# Mutating a minibinder against a DUF3617 family protein

The target is a DUF3617 family protein from the Telluria group.

Target sequence: MRHITKGFLAGALIFGFAFAAPQNTWDGTYSAFSGYFLLYSNDLAEKAPPTKADRRASFAVQGAIAKTLFESIGPDQKDACGASTDLRIRSRGDLSCTHYKPDKKNPYTCHFGLDLKTGKSIAGSIC

Starting binder sequence: VKKYIKMIKKLLRYLKQVKRQIKKTKDPDQKQFYLKEAVMTIKNLEYYIKLLAEAKAAQKQKKQ

Structure prediction before any mutation:
């Protein structure tokens, strides 16, 4: 018996609906992200190789997570730290995010840092 | 005034490092990342140069 014709049609409709519905459903799982990191000592402007006594990390995340972080903090900063018509800046504590409009491929970037000796949050960018 | 000059010097040093990375980096995506770092650094310089000018103007008014 191979009489699943109506089942296939109903399955196709359910399948099409499922593709539309679950795109924003939270399921408690980790997602991949992309970006760059730097291990260093001193400050970012005068960075040196990390040491046992002074080891810090700067993280720069890009892509969907950077856009999400930017949109989650606000408002846009005006007359601060390089803000302009083509570069929007948002910050909260040690998290600093930018929306650079001319870059169509990776318009959003977020910087944050860690002091690896203490585990404490630090800035990930200059300014 | 001195704090703004110190920050400007830091940003110029950082900009020099970023410019070297742009020249050395072959991967297009990483090169674009450093190009954006350079843009941000230049805009930060403009901000601190403005603050320095305002601080110097405020000092002039006090002496009058």
């Amino acid at each position: 018996m191979r009489h699943i014709t109506k089942g296939f049609l109903a399955g196709a409709l359910i399948f099409g609906f499922a593709f539309a519905a679950p795109q924003n459903t939270w399921d408690g799982t980790y997602s991949a992200f992309s970006g760059y990191f730097l291990l260093y000592s001193n400050d970012l402007a005068e960075k040196a190789p990390p040491t046992k006594a002074d080891r810090r990390a700067s993280f720069a995340v890009q892509g969907a997570i950077a856009k999400t972080l930017f949109e989650s903090i606000g408002p846009d900063q005006k007359d601060a730290c390089g803000a302009s018509t083509d570069l929007r800046i948002r910050s909260r504590g040690d998290l600093s995010c930018t929306h650079y409009k001319p870059d169509k491929k990776n318009p959003y970037t977020c910087h944050f840092g860690l002091d690896l000796k203490t585990g404490k949050s630090i800035a990930g960018s200059i300014c | 005034v001195k704090k703004y000059i110190k920050m400007i010097k830091k940003l110029l040093r950082y900009l020099k490092q970023v410019k070297r990375q742009i020249k050395k980096t072959k991967d297009p995506d990483q090169k674009q990342f450093y190009l954006k770092e350079a843009v941000m650094t230049i805009k930060n310089l403009e901000y601190y140069i403005k603050l320095l000018a305002e601080a110097k103007a405020a000092q002039k008014q006090k002496k009058q």

All structures and binding changes described here are computational predictions, not experimental observations.

## Trial 1: F33M

With the starting binder as the template, F33M is predicted to weaken binding. The binder's Phe33, in helix 2, lies against target Tyr36 and Ala60, whereas methionine keeps only Tyr36. Binder Glu37 also loses its hydrogen bond to target His111. A flexible chain probably fills this site less well than a flat ring.

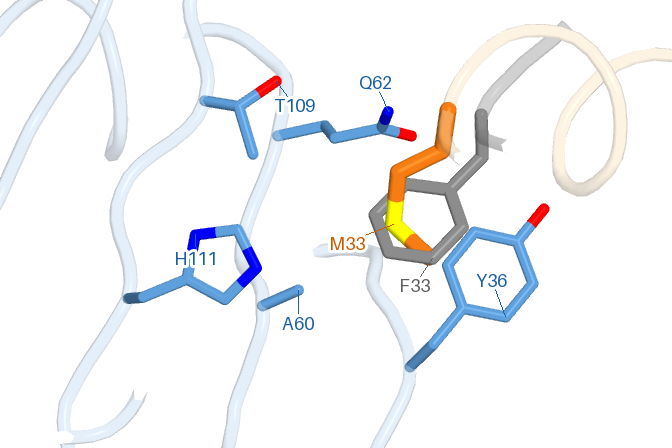
F33M near target Tyr36, Ala60 and His111, with the old side chain gray, the new one orange and target residues blue. Only one of the repeated predictions is pictured each time, with dashes for its possible hydrogen bonds; the text goes by what most predictions agree on, which may be fewer bonds.

## Trial 2: K36I, E37Y and K43Y

Together, these helix 2 mutations greatly reduce predicted binding. Ile36 retains contact with target Tyr100 but loses lysine's salt bridge to Asp103 and hydrogen bonds to Asn106 and Thr109. Tyr37 still hydrogen-bonds to target His111, while Tyr43 gives up polar links to target Ser84 and Asp86. The lost polar interactions may be costly, but this trial cannot apportion the effect.

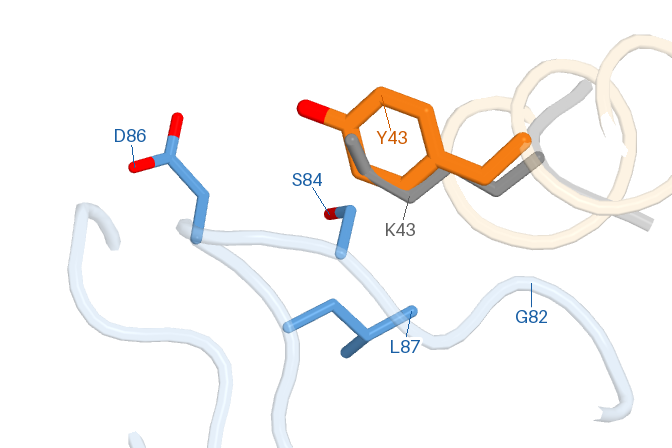
K43Y beside target Gly82, Ser84, Asp86 and Leu87.

## Trial 3: Q30E

Q30E leaves predicted binding essentially unchanged. Both residues rest against target Tyr36 and share a backbone hydrogen bond with it, an interaction that needs no particular side chain.

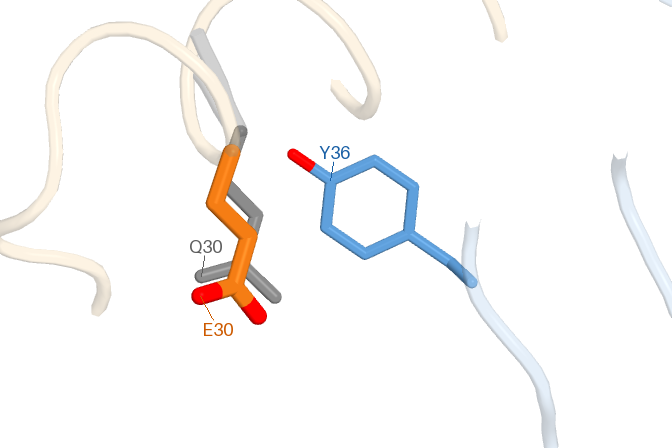
Q30E beside target Tyr36.

## Trial 4: R20K

The calculation is indifferent to R20K. This helix 1 mutation preserves the positive charge, and neither side chain makes lasting contact with the target.

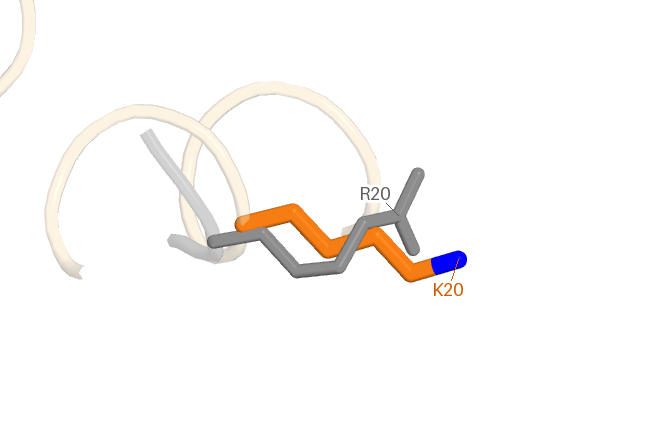
R20K, with no target residue near enough to draw.

## Trial 5: Y14H, Q30N and F33Y

This combination is disfavored by the calculation. In helix 1, His14 keeps target Ile126 but exchanges contact with Ala45 for a hydrogen bond to Lys47. Asn30 stays against target Tyr36. Tyr33 preserves phenylalanine's packing and hydrogen-bonds to target His111, which loses its bond to binder Glu37. The new bond may therefore merely replace an existing one.

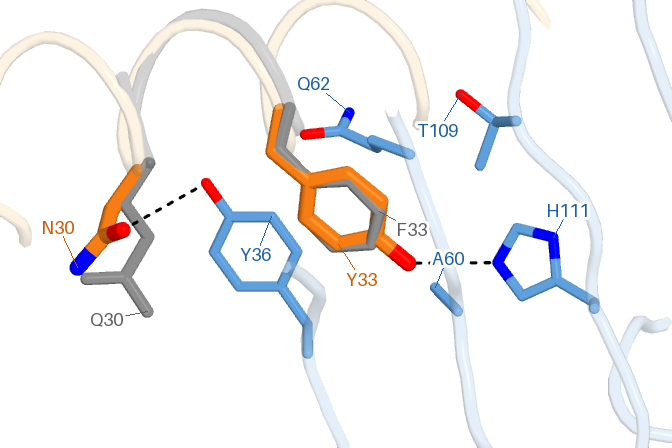
F33Y and Q30N near target Tyr36, Ala60 and His111.

## Trial 6: K43Y

On its own, K43Y is predicted to strengthen binding, and this design becomes the template. Tyrosine gives up lysine's links to target Ser84 and Asp86, keeps Gly82 and Leu87, and reaches Tyr100. Binder Asn44 and Tyr47 also gain hydrogen bonds to the target backbone at Cys81 and Asp79, respectively.

Aromatic packing seems worth more here than an exposed salt bridge. The decline in trial 2 therefore probably arose from K36I, E37Y or the combination.

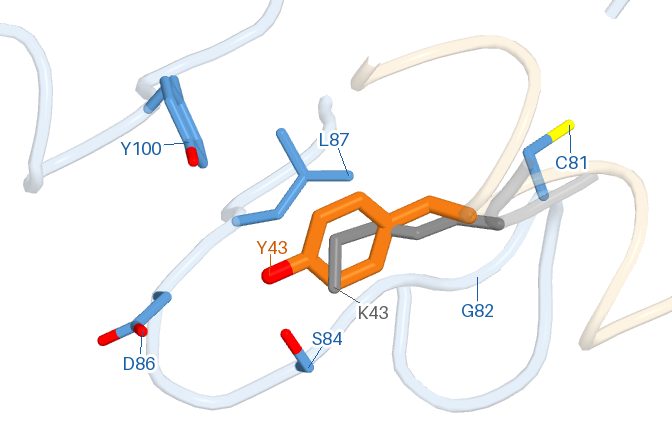
K43Y among target Gly82, Ser84, Asp86, Leu87 and Tyr100.

## Trial 7: R13N, Y14P and Y43F

Predicted binding is reduced by these mutations. Asn13 loses arginine's salt bridge to target Glu46, and Phe43 touches target Ser84 instead of Tyr100. Pro14 contacts target Ala45 and Ile126, but proline lacks the backbone NH that a helix uses for hydrogen bonding. It may distort helix 1, although its effect is not isolated.

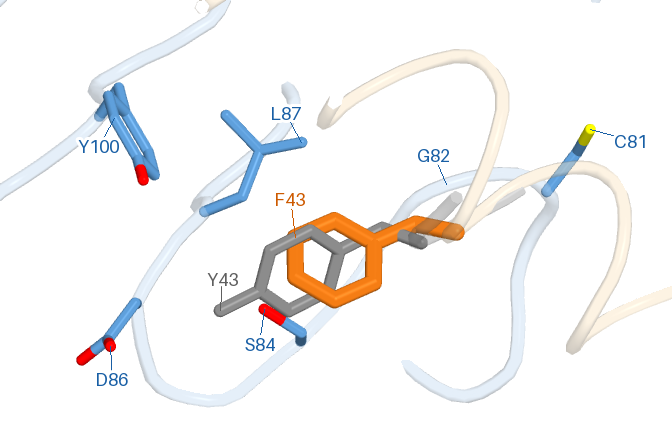
Y43F near target Gly82, Ser84, Leu87 and Tyr100.

## Trial 8: R13M, F33L and Y48L

The calculation disfavors this set. Met13 touches target Glu46 but cannot form a salt bridge, and Leu48 loses tyrosine's contact with target Cys127. Leu33 still meets target Tyr36 and Ala60, yet the bond from binder Glu37 to target His111 disappears again. Several modest losses may be adding up.

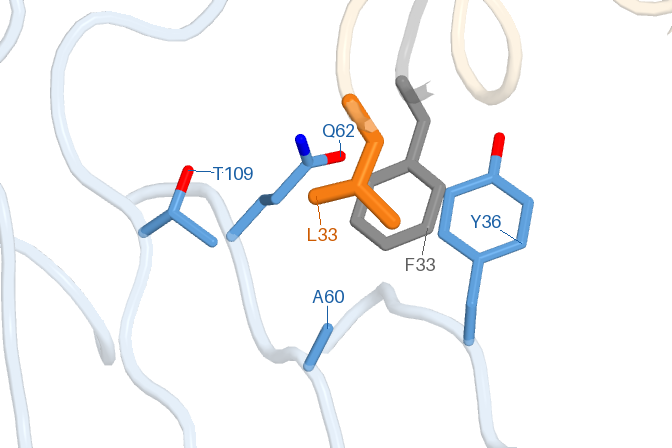
F33L beside target Tyr36 and Ala60.

## Trial 9: Y14F, F33I and Y47E

These mutations are predicted to weaken binding sharply. Phe14 adds contacts with target Leu44 and Ala45, and Ile33 adds target Gln62. Glu47, however, loses the tyrosine's entire hold on the target loop from Asp79 to Gly82. Removing that ring and placing a negative charge near Asp79 is a plausible cause, though the other mutations may contribute.

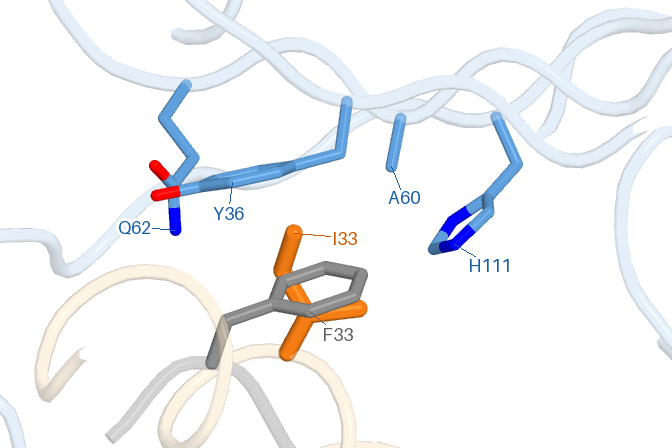
F33I near target Tyr36, Ala60 and Gln62.

## Trial 10: R13Q, Y14V and N44V

Predicted binding is about the same with this trio. Gln13 loses the salt bridge to target Glu46, but binder Lys10 takes it over, perhaps compensating. Val14 contacts target Ala45 and Ile126, suggesting that a ring is not essential there. Val44 keeps target Cys127 while losing the hydrogen bond to Cys81. The template stays as it is.

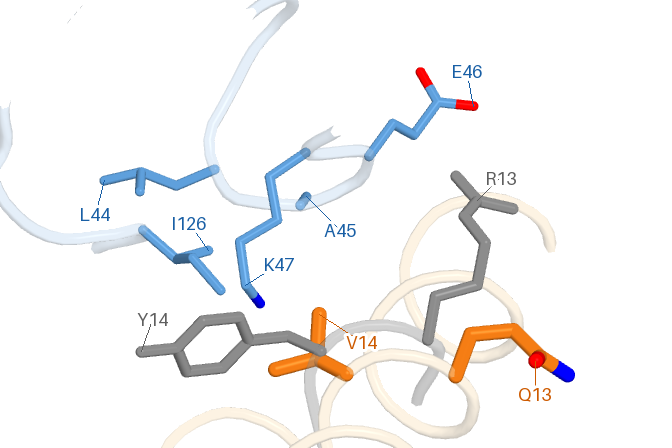
Y14V and R13Q near target Ala45, Glu46 and Ile126.

## Trial 11: M40Q

M40Q has no clear effect on predicted binding. Methionine, in helix 2, touches target Leu87 and Thr98, while the similarly long glutamine keeps only Leu87. New hydrogen bonds, from binder Gln32 to target Asp103 and binder Tyr43 to target Asp86, may offset this and other losses.

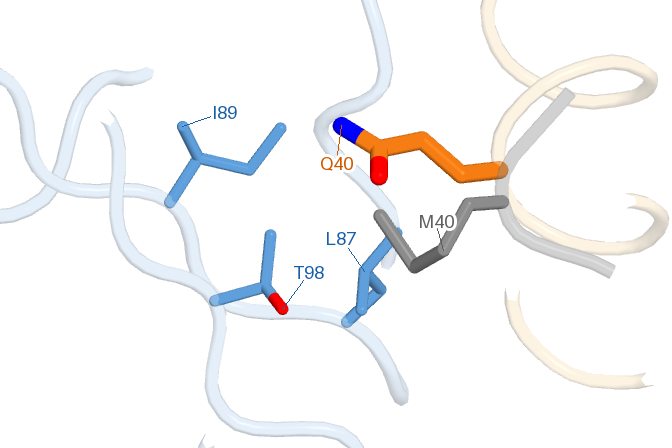
M40Q near target Leu87 and Thr98.

## Trial 12: K10R, N44Q and Y47W

Predicted binding is improved, and all three mutations enter the template. Arg10 keeps lysine's contact with target Ala45, adds Ile126 and forms a salt bridge with Asp43. Gln44 trades a hydrogen bond to target Cys81 for packing against it, while retaining Cys127. Trp47 covers target Ala80, Cys81 and Gly82, hydrogen-bonding to the backbone of Ala80 rather than Asp79.

A broad ring plausibly suits this loop, whose small residues leave the backbone accessible. No mutation is tested alone, so the credit belongs to the group.

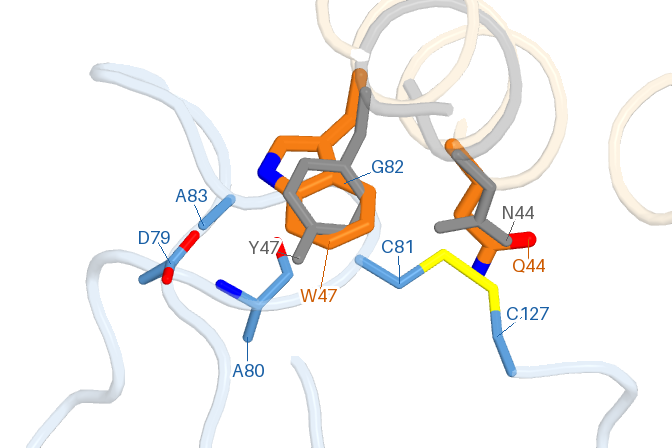
Y47W and N44Q beside target Ala80, Cys81, Gly82 and Cys127.

## Trial 13: Y48F

Y48F makes little difference to predicted binding. Either ring rests on target Cys81, so the hydroxyl appears dispensable.

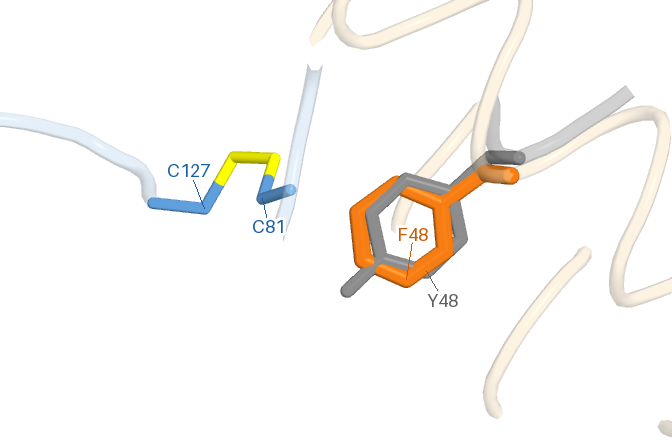
Y48F near target Cys81 and Cys127.

## Trial 14: D27T

Predicted binding is effectively unchanged by D27T. Asp27, in the loop between the binder's helices, only grazes target Tyr36, so little is lost when threonine makes no lasting contact.

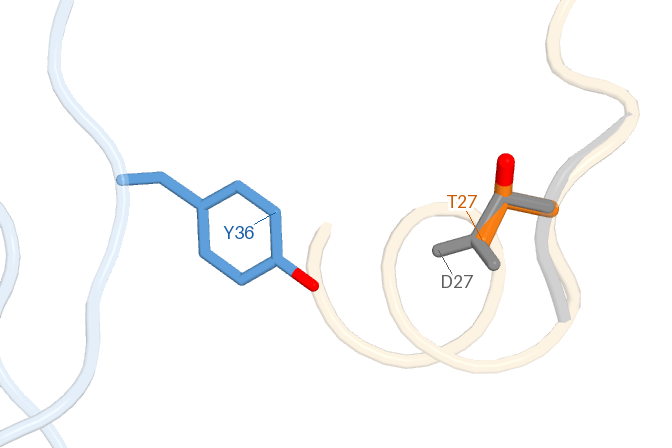
D27T near target Tyr36.

## Trial 15: Q30L, Q32H and Q59M

The calculation neither favors nor disfavors these helix 2 mutations, and they are not kept. Leu30 preserves the interactions with target Tyr36, and position 59 remains out of contact. His32 gains a hydrogen bond to target Asp103 and touches Lys105. Elsewhere, binder Trp47 loses its hydrogen bond and Tyr48 its packing, which may cancel the gains.

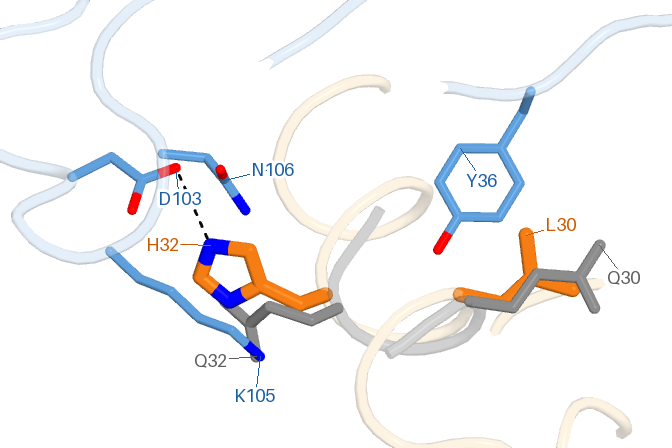
Q30L and Q32H near target Tyr36, Asp103 and Lys105.

## Trial 16: R10A, R13H and Q30K

This set is predicted to weaken binding. Lys30 maintains the contacts with target Tyr36, but Ala10 and His13 only brush target Ala45, and the salt bridges to Asp43 and Glu46 are both gone. Unlike in trial 10, no long basic side chain remains at either position to compensate, which may explain the decline.

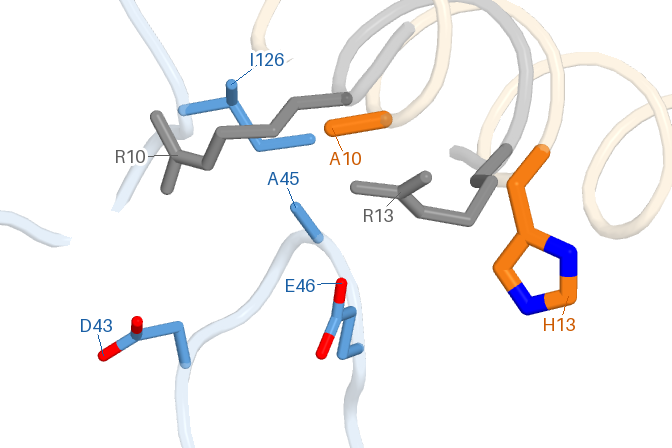
R10A and R13H near target Asp43, Ala45, Glu46 and Ile126.

## The resulting design

The best design is the template from trial 12, carrying K10R, K43Y, N44Q and Y47W. Its predicted binding is much stronger than the starting binder's, and its interface is modelled with confidence.

Final binder sequence: VKKYIKMIKRLLRYLKQVKRQIKKTKDPDQKQFYLKEAVMTIYQLEWYIKLLAEAKAAQKQKKQ

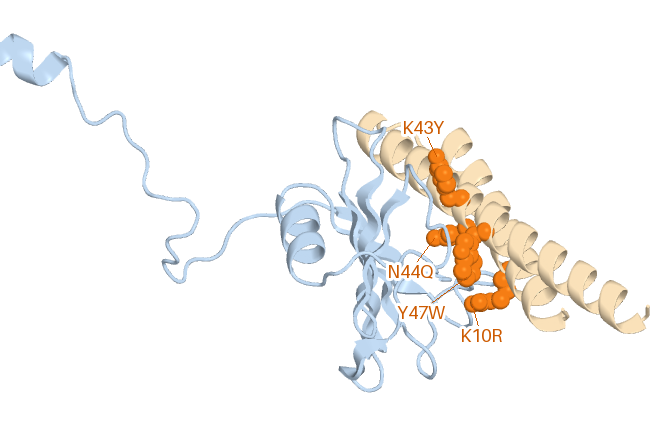
The final complex, with the target pale blue, the binder pale orange and side chains that differ from the start shown as orange spheres.

## What the predictions favor

Along helix 2, the predictions favor aromatic side chains. Phe33 covers target Tyr36 and Ala60, and every design replacing it is disfavored, although only methionine is tested alone. Tyr43, against target Gly82, Leu87 and Tyr100, is the only individually demonstrated gain in the calculation. Trp47 and Gln44 lie against the region around target Cys81, where either tyrosine or phenylalanine serves at binder position 48.

Polar contacts complete the modelled interface. Binder Lys36 pairs with target Asp103, and Glu37 with His111. In helix 1, Arg10 and Arg13 meet the acidic target residues Asp43 and Glu46, while Leu11 and Tyr14 rest on Ile126.

Binder positions 20, 27, 30 and 40 tolerate the single substitutions tried. On the less direct evidence of combined mutations, the predictions argue against replacing Lys36 and Glu37 together, removing both positive charges at 10 and 13, putting proline at 14, or exchanging the ring at 47 for an acidic side chain.